Designing a nanobody against a 4Fe-4S dicluster domain-containing protein

Target sequence: MTMQQGFYFDQTVCTRCCTCIVACKDWHDVPAGPASYLRIKTVEKGVYPEVSVHHMFLSCYHCAEPVCVAACPAEAITKRSTDGIVVVDRDACLGKDSCGGACLDLCPYDAPQFGAEPDAKMQKCDFCIDRLEENKNPICVDACPFYALDAGPVEELRTRHGGAREVEGFNPDKVDPSLVVKPRIDTRGLKVQKIVTAPRPTQ

Starting nanobody, numbered sequentially: QVQLQESGGGLVEAGGSLRLSCLGSGLFSEIHFVGWFRQAPGKEREFVASIILPLDKPNYADSVKGRFTISRDNAKNTVYLQMSSLKPEDTAVYYCAGALYGPRRVWGQGTQVTVSS

Computed backbone of the complex, before any changes:
């Protein structure tokens, strides 16, 4: 019996080096441009010398209640019953200019992505299914030099790492994302000064 | 539990107009997306129009742009499809569908639209 696949992210060791993002784009042959399956959200709080920085791994979390599946007018997005991975059939996708991108608009994490080409087809993290079939981790996990990422059945991740489902700057929403986070908790009472998500869309 | 019911279909001559209604009951306030779809005999079901309710953001298939308008009345839990400049090619059973949080859509039973030449 296959259990719901998910991610673990350790906020305490992530440095925003973006190695995971580059590895993901390379593995999936994502062209240069605005589409990126992974992003790092950074929240800067406080005023020198009392400054804190938080990083958050943004991807598709292959939600237990994926609103993107129900909202796709072409029914191009499905949740696999065996491992809970949410996938897109790009041949069935109508394209952003044709459908307006309801999947992106409704995703709390902006996981659906579109390139710069006219009528771009949706693309997003697929949990590296090709690697999963060979009993390998997603490329982002293997690429992280600080070991901030892990992947596997969500229940096993919770047992192995503990962690939280909700942290400052990340809310599980009603979609029930398959993510466990080790929070960085040194931001008490500081005011947000800057929020940056990398990578940025190209012009 | 949400249920959807279409109404407003019928026979209309080419160039005419119809307004379809999609009435929601139950937990309609939990629906974030409503779409209209149609299926002609012997054809696959196709997308017509949709609205993302929290954003009031409509979208249309290319074949109906400029002729059809989707709108909503939150007080009545109803989404409308105003169809104008109707063509015989618009003949189909029209369905509305709603999305909540989850992988499944809720579908209405459909309403027949027939456009005579």
């Amino acid at each position: 019996m296959t259990m719901q696949q998910g991610f673990y992210f350790d906020q305490t060791v992530c440095t925003r080096c973006c190695t995971c993002i580059v590895a993901c784009k390379d593995w999936h042959d994502v062209p240069a441009g605005p589409a990126s399956y992974l992003r790092i959200k950074t929240v800067e709080k406080g005023v020198y010398p009392e400054v804190s920085v938080h990083h958050m791994f943004l991807s598709c979390y292959h939600c237990a209640e994926p609103v993107c599946v129900a909202a796709c007018p072409a029914e191009a997005i499905t949740k696999r019953s065996t491992d809970g991975i949410v996938v897109v059939d790009r041949d069935a996708c109508l394209g952003k200019d044709s459908c307006g991108g309801a999947c992106l608009d409704l995703c709390p994490y902006d996981a659906p992505q579109f390139g710069a080409e006219p009528d771009a087809k949706m693309q997003k993290c697929d949990f590296c299914i090709d690697r999963l079939e060979e009993n390998k981790n997603p490329i982002c996990v293997d690429a992280c030099p600080f070991y901030a990422l892990d992947a596997g059945p969500v229940e096993e991740l919770r047992t192995r790492h503990g962690g939280a489902r909700e942290v400052e700057g990340f809310n599980p929403d009603k979609v029930d994302p398959s993510l466990v986070v080790k929070p960085r908790i040194d931001t008490r009472g500081l005011k947000v000064q800057k929020i940056v998500t990398a990578p940025r869309p190209t012009q | 539990q949400v249920q959807l019911q279409e109404s407003g279909g019928g026979l209309v001559e080419a160039g005419g107009s119809l307004r379809l209604s999609c009435l929601g009951s139950g937990l309609f306030s939990e629906i974030h997306f409503v779409g209209w779809f149609r299926q002609a005999p012997g054809k696959e079901r196709e997308f017509v129009a949709s609205i993302i309710l929290p954003l009031d953001k409509p979208n249309y298939a290319d074949s109906v742009k400029g002729r059809f308008t989707i709108s909503r009345d939150n007080a009545k839990n109803t989404v409308y499809l105003q169809m104008s400049s109707l063509k015989p090619e618009d003949t189909a059973v029209y369905y509305c569908a709603g999305a909540l949080y989850g992988p499944r859509r809720v579908w209405g039973q459909g309403t027949q639209v027939t456009v005579s030449s």

All structures and binding changes described here are computational predictions, not experimental observations.

Round 1. What follows from mutating the binder's isoleucine 52 to valine and proline 54 to threonine, both in CDR2? Prediction: The pair is expected to enhance affinity and is carried forward. Val52 keeps isoleucine's contacts with target Ala102, Asp105 and Leu106, while Thr54 only grazes Leu106. Such similar contacts leave the gain unexplained.

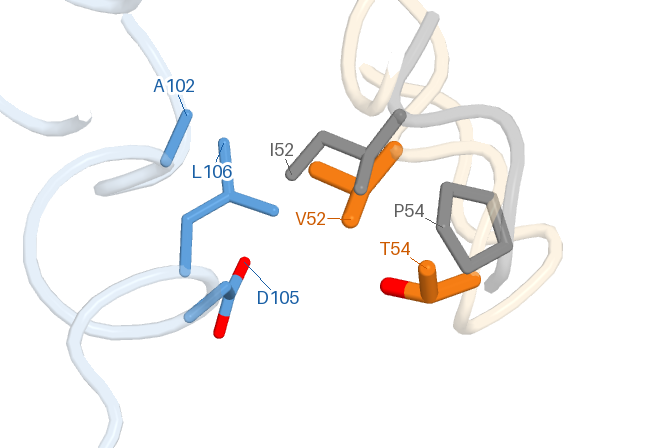
Isoleucine 52 to valine and proline 54 to threonine near target Ala102, Asp105 and Leu106, with old side chains gray, new ones orange and target residues blue. Only one of the repeated predictions is pictured each time, with dashes for its possible hydrogen bonds; the discussion ignores those that don't recur across predictions.

Round 2. What about proline 103 to arginine and arginine 104 to asparagine in CDR3? Prediction: These are expected to reduce affinity and are dropped. Arg103 retains proline's contacts with target Pro66 and Val69 and adds Lys79, while position 104 still only brushes Ala70. Lost loop rigidity, or a positive charge beside lysine, may be the cost.

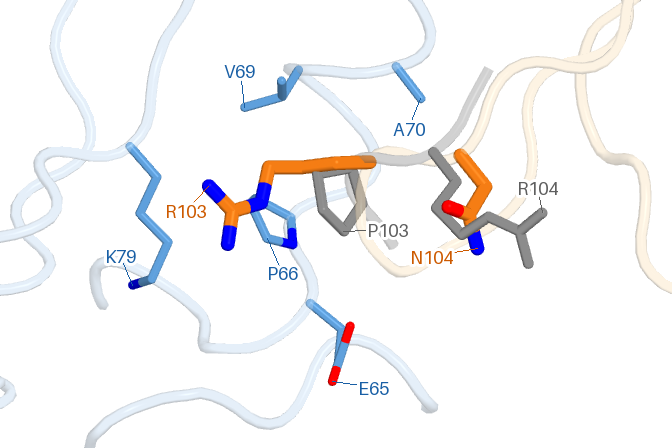
Proline 103 to arginine and arginine 104 to asparagine, with target Pro66, Val69, Ala70 and Lys79.

Round 3. How does glycine 102 to alanine, in CDR3, fare? Prediction: It is predicted to be strongly deleterious and is discarded. The glycine lies lightly against target Glu65, Pro66, Val67 and Ala70; with alanine, no reliable binding pose emerges. The loop may need glycine's small size or backbone freedom.

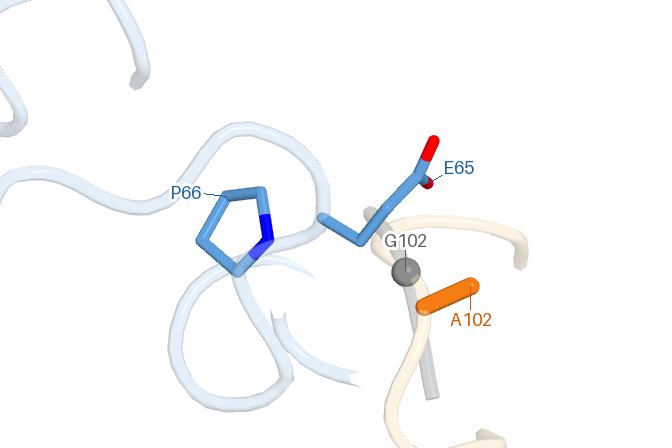
Glycine 102 to alanine, with target Glu65 and Pro66.

Round 4. What if glycine 102 to alanine is paired with asparagine 59 to aspartate in CDR2? Prediction: Affinity is expected to fall sharply, and neither is kept. Asn59 hydrogen-bonds to the backbone of target Ser98 and Cys99, whereas the variant cannot be placed confidently. The alanine alone had that effect, so aspartate's share is unknown.

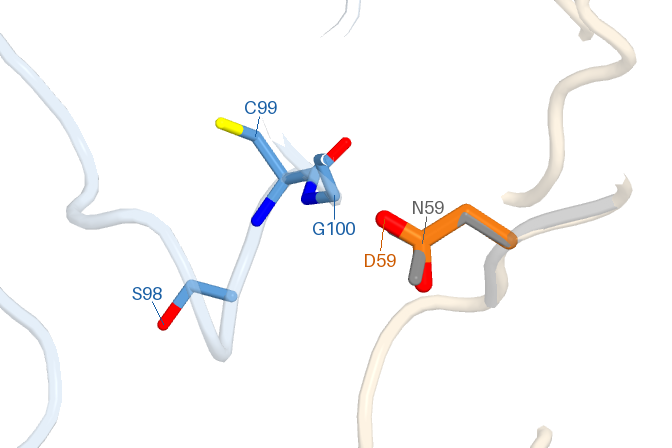
Asparagine 59 to aspartate, overlaid on the earlier pose, with target Ser98, Cys99 and Gly100.

Round 5. What happens with lysine 57 to aspartate in CDR2 and arginine 105 to tryptophan in CDR3? Prediction: The pair is predicted to be highly deleterious and is set aside. Lys57 forms a salt bridge with target Asp105, and binder Arg105 hydrogen-bonds to the backbone of target Ala70 and Cys72. The variant has no dependable pose, perhaps because it sets acid against acid and removes arginine's hydrogen-bond donors.

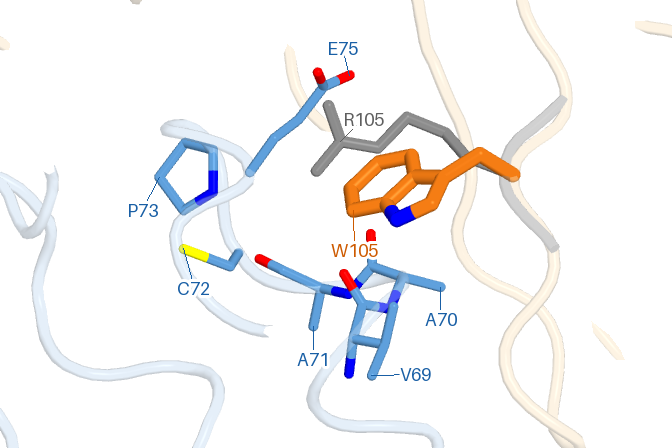
Arginine 105 to tryptophan, overlaid on the earlier pose, with target Ala70, Cys72, Pro73 and Glu75.

Round 6. How about lysine 57 to glutamine, with leucine 100 to phenylalanine in CDR3? Prediction: These are expected to reduce affinity greatly and are not retained. No convincing pose is found. Glutamine cannot form lysine's salt bridge with target Asp105, and phenylalanine adds bulk where leucine skims target Val67 and Ala70. Either could be responsible.

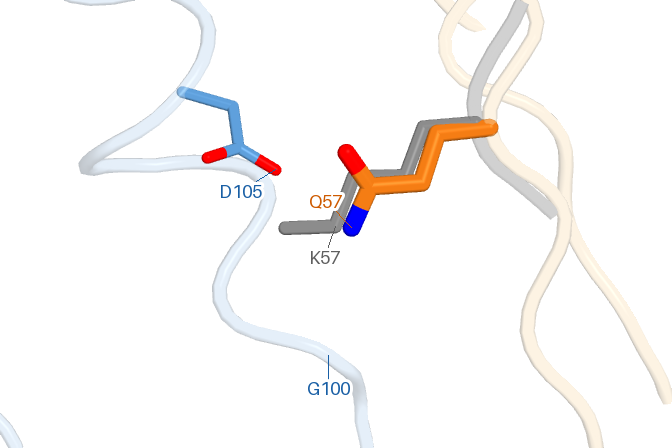
Lysine 57 to glutamine, with target Gly100 and Asp105.

Round 7. What comes of phenylalanine 33 to tryptophan in CDR1 and tyrosine 101 to histidine in CDR3? Prediction: Together they are expected to enhance affinity greatly, and both join the best design so far. Phe33 touched target Ala71 and Ala102, while Trp33 rests on Ala71 alone. His101, like tyrosine, lies against target Lys174. The larger indole may fit more snugly, but the contacts do not explain the gain.

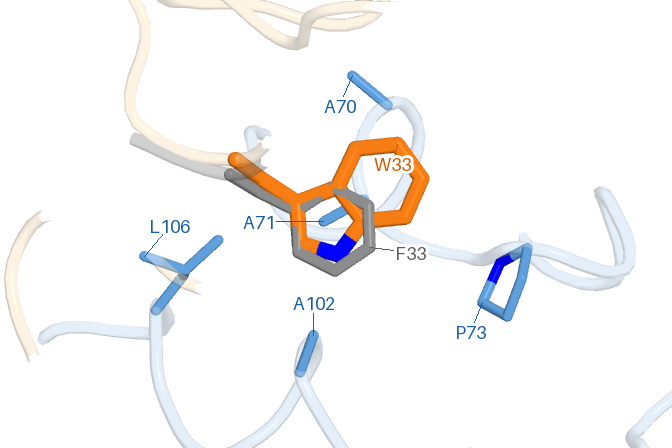
Phenylalanine 33 to tryptophan, with target Ala71, Ala102 and Leu106.

Round 8. What is the effect of histidine 101 to asparagine and arginine 105 to tyrosine? Prediction: A strongly deleterious effect is predicted, so both are dropped. The binder shifts pose, and Asn101 leaves target Lys174. Arginine's backbone bonds to target Ala70 and Cys72 and salt bridge with Glu75 give way to tyrosine contacts with Pro73 and Cys99. The lost interactions may have anchored the earlier pose.

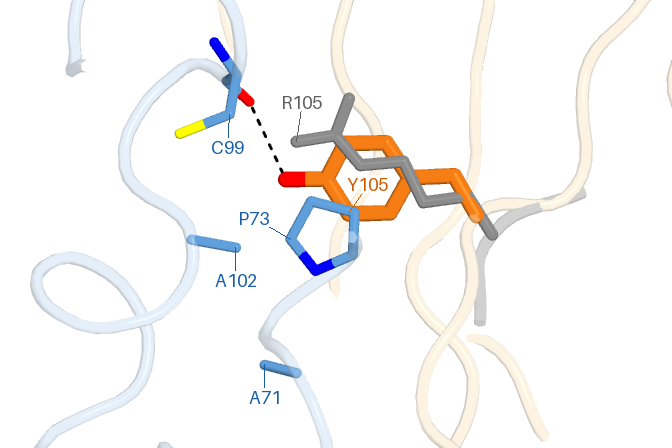
Arginine 105 to tyrosine, with the old binder overlaid on the new pose, near target Pro73 and Cys99.

Round 9. What about glutamate 30 to aspartate in CDR1 and histidine 101 to tyrosine? Prediction: The pair is predicted to be neutral and is not adopted. Neither acid contacts the target steadily here, and either ring rests on target Lys174. This hints that Trp33 drove the round 7 gain, although the accompanying aspartate prevents a clean comparison.

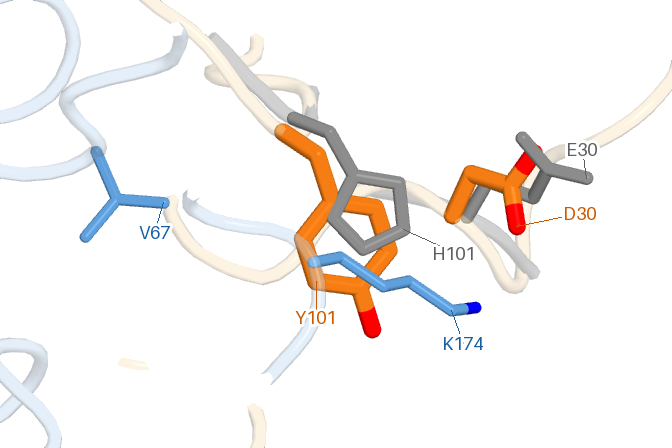
Histidine 101 to tyrosine and glutamate 30 to aspartate, with target Val67 and Lys174.

Round 10. How do valine 52 to leucine and threonine 54 to asparagine fare? Prediction: Reduced affinity is expected, and both are discarded. Leu52 keeps target Leu106 but trades Ala102 for Asp105, against which binder Lys57 no longer packs. Asn54 loses threonine's faint touch on Leu106. Leucine's shape may suit this spot less well than the beta-branched valine or isoleucine.

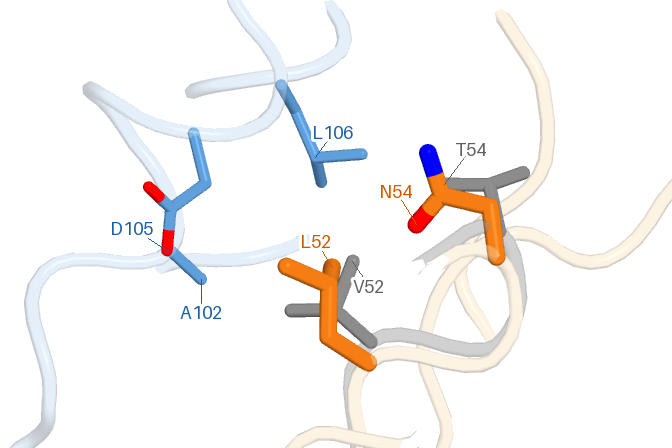
Valine 52 to leucine and threonine 54 to asparagine, with target Ala102, Asp105 and Leu106.

Round 11. What does asparagine 59 to methionine do? Prediction: It is predicted to be deleterious and is left behind. Methionine lies against target Ser98, Cys99 and Gly100 but loses asparagine's hydrogen bonds to the first two. This exposed backbone seems to prefer an amide partner to nonpolar packing.

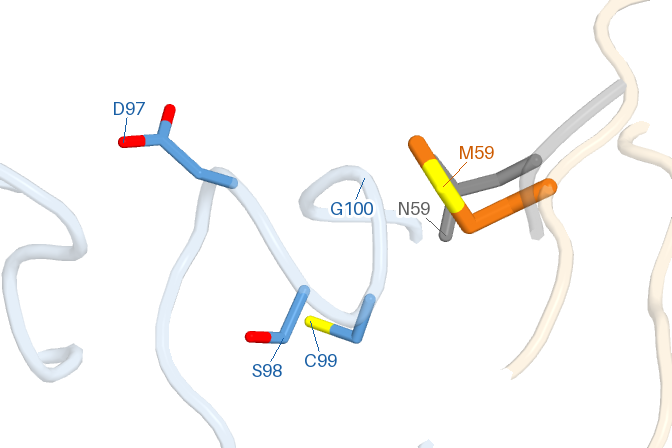
Asparagine 59 to methionine, with target Ser98, Cys99 and Gly100.

Round 12. What follows from valine 52 to glutamate and proline 103 to methionine? Prediction: A large loss of affinity is expected, and neither stays. The variant has no reliable pose. Glutamate would bring charge to valine's nonpolar contact with target Ala102 and Leu106, while methionine may loosen the loop where proline meets target Pro66 and Val69.

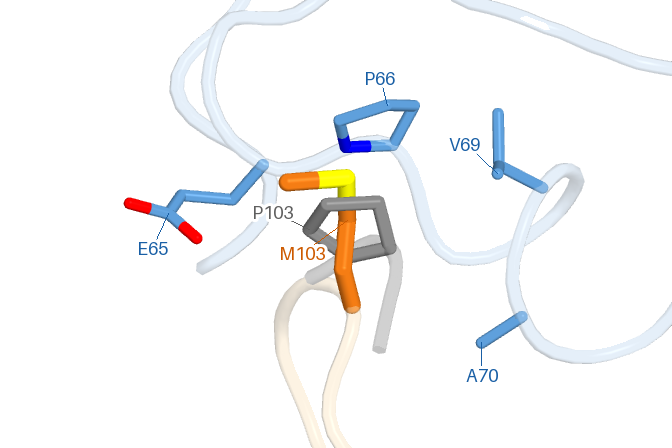
Proline 103 to methionine, with target Pro66 and Val69.

Round 13. What if proline 103 to arginine accompanies arginine 105 to glutamate? Prediction: The combination is predicted to be deleterious and is dropped. In a different pose, Arg103 hydrogen-bonds to target Ala74 and Glu75 and pairs with Asp89, while Glu105 has no steady partner. These bonds apparently cannot replace proline's packing and the original arginine's hold on target Ala70, Cys72 and Glu75.

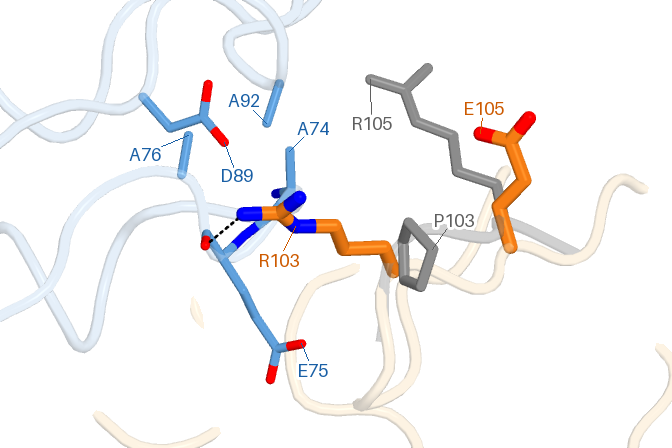
Proline 103 to arginine and arginine 105 to glutamate, with the old binder overlaid on the new pose, near target Ala74, Glu75 and Asp89.

Round 14. How about leucine 100 to alanine and glycine 102 to serine? Prediction: They are expected to reduce affinity and are not kept. Position 100 still brushes target Val67, Ser102 loses glycine's light contact with it, and binder Trp33 gains target Leu106. Glycine again seems preferred, though a pose survives here, possibly because the smaller residue 100 lets the loop adjust.

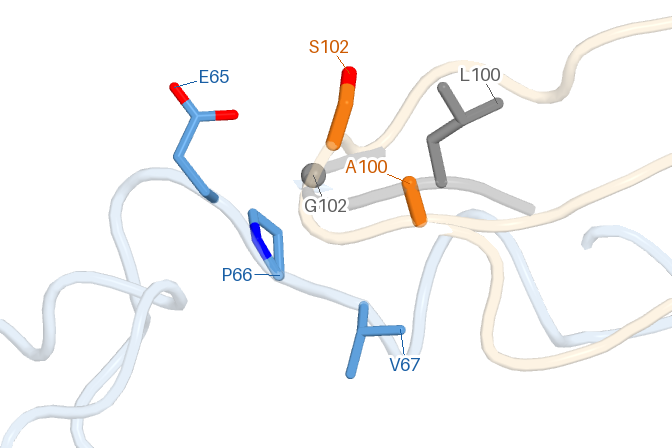
Glycine 102 to serine and leucine 100 to alanine, with target Glu65, Pro66 and Val67.

Round 15. What happens with histidine 32 to valine in CDR1? Prediction: It is predicted to be beneficial and is carried forward. Both residues rest on target Leu106, so the gain plausibly comes from giving that leucine a nonpolar partner in place of a polar ring.

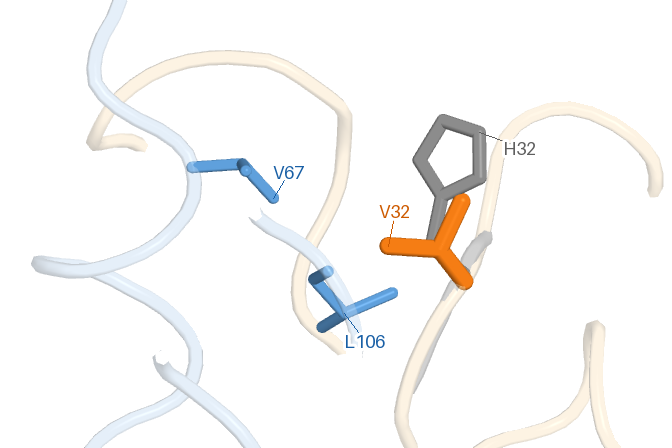
Histidine 32 to valine, with target Val67 and Leu106.

The best design overall carries Val32, Trp33, Val52, Thr54 and His101. Its interface is modelled with confidence, and it is predicted to bind far better than the start.

Final sequence: QVQLQESGGGLVEAGGSLRLSCLGSGLFSEIVWVGWFRQAPGKEREFVASIVLTLDKPNYADSVKGRFTISRDNAKNTVYLQMSSLKPEDTAVYYCAGALHGPRRVWGQGTQVTVSS

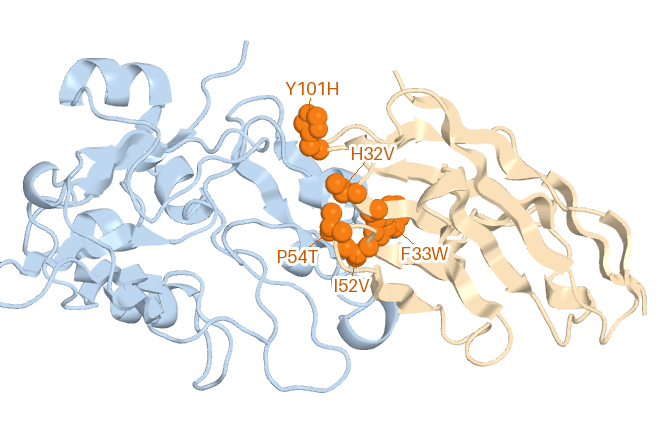
The final complex, with the target pale blue, the binder pale orange and side chains that differ from the start as orange spheres.

The predictions favor compact nonpolar side chains at binder positions 32 and 52 against target Leu106, tryptophan at 33 over target Ala71, and histidine or tyrosine at 101 beside target Lys174. Binder Gly102 and Pro103 appear to suit the surface around target Pro66. Framework Phe37 and Phe47 cover target Pro73, although neither was varied.

The favored polar anchors are binder Lys57 for target Asp105, Asn59 for the target backbone at Ser98 and Cys99, and Arg105 for target Glu75 and the backbone at Ala70 and Cys72. The predictions argue against replacing binder Asn59 or Gly102 and, less firmly because those mutations came in pairs, against charge at 52, losing proline at 103, or removing the positive charge at 57 or 105.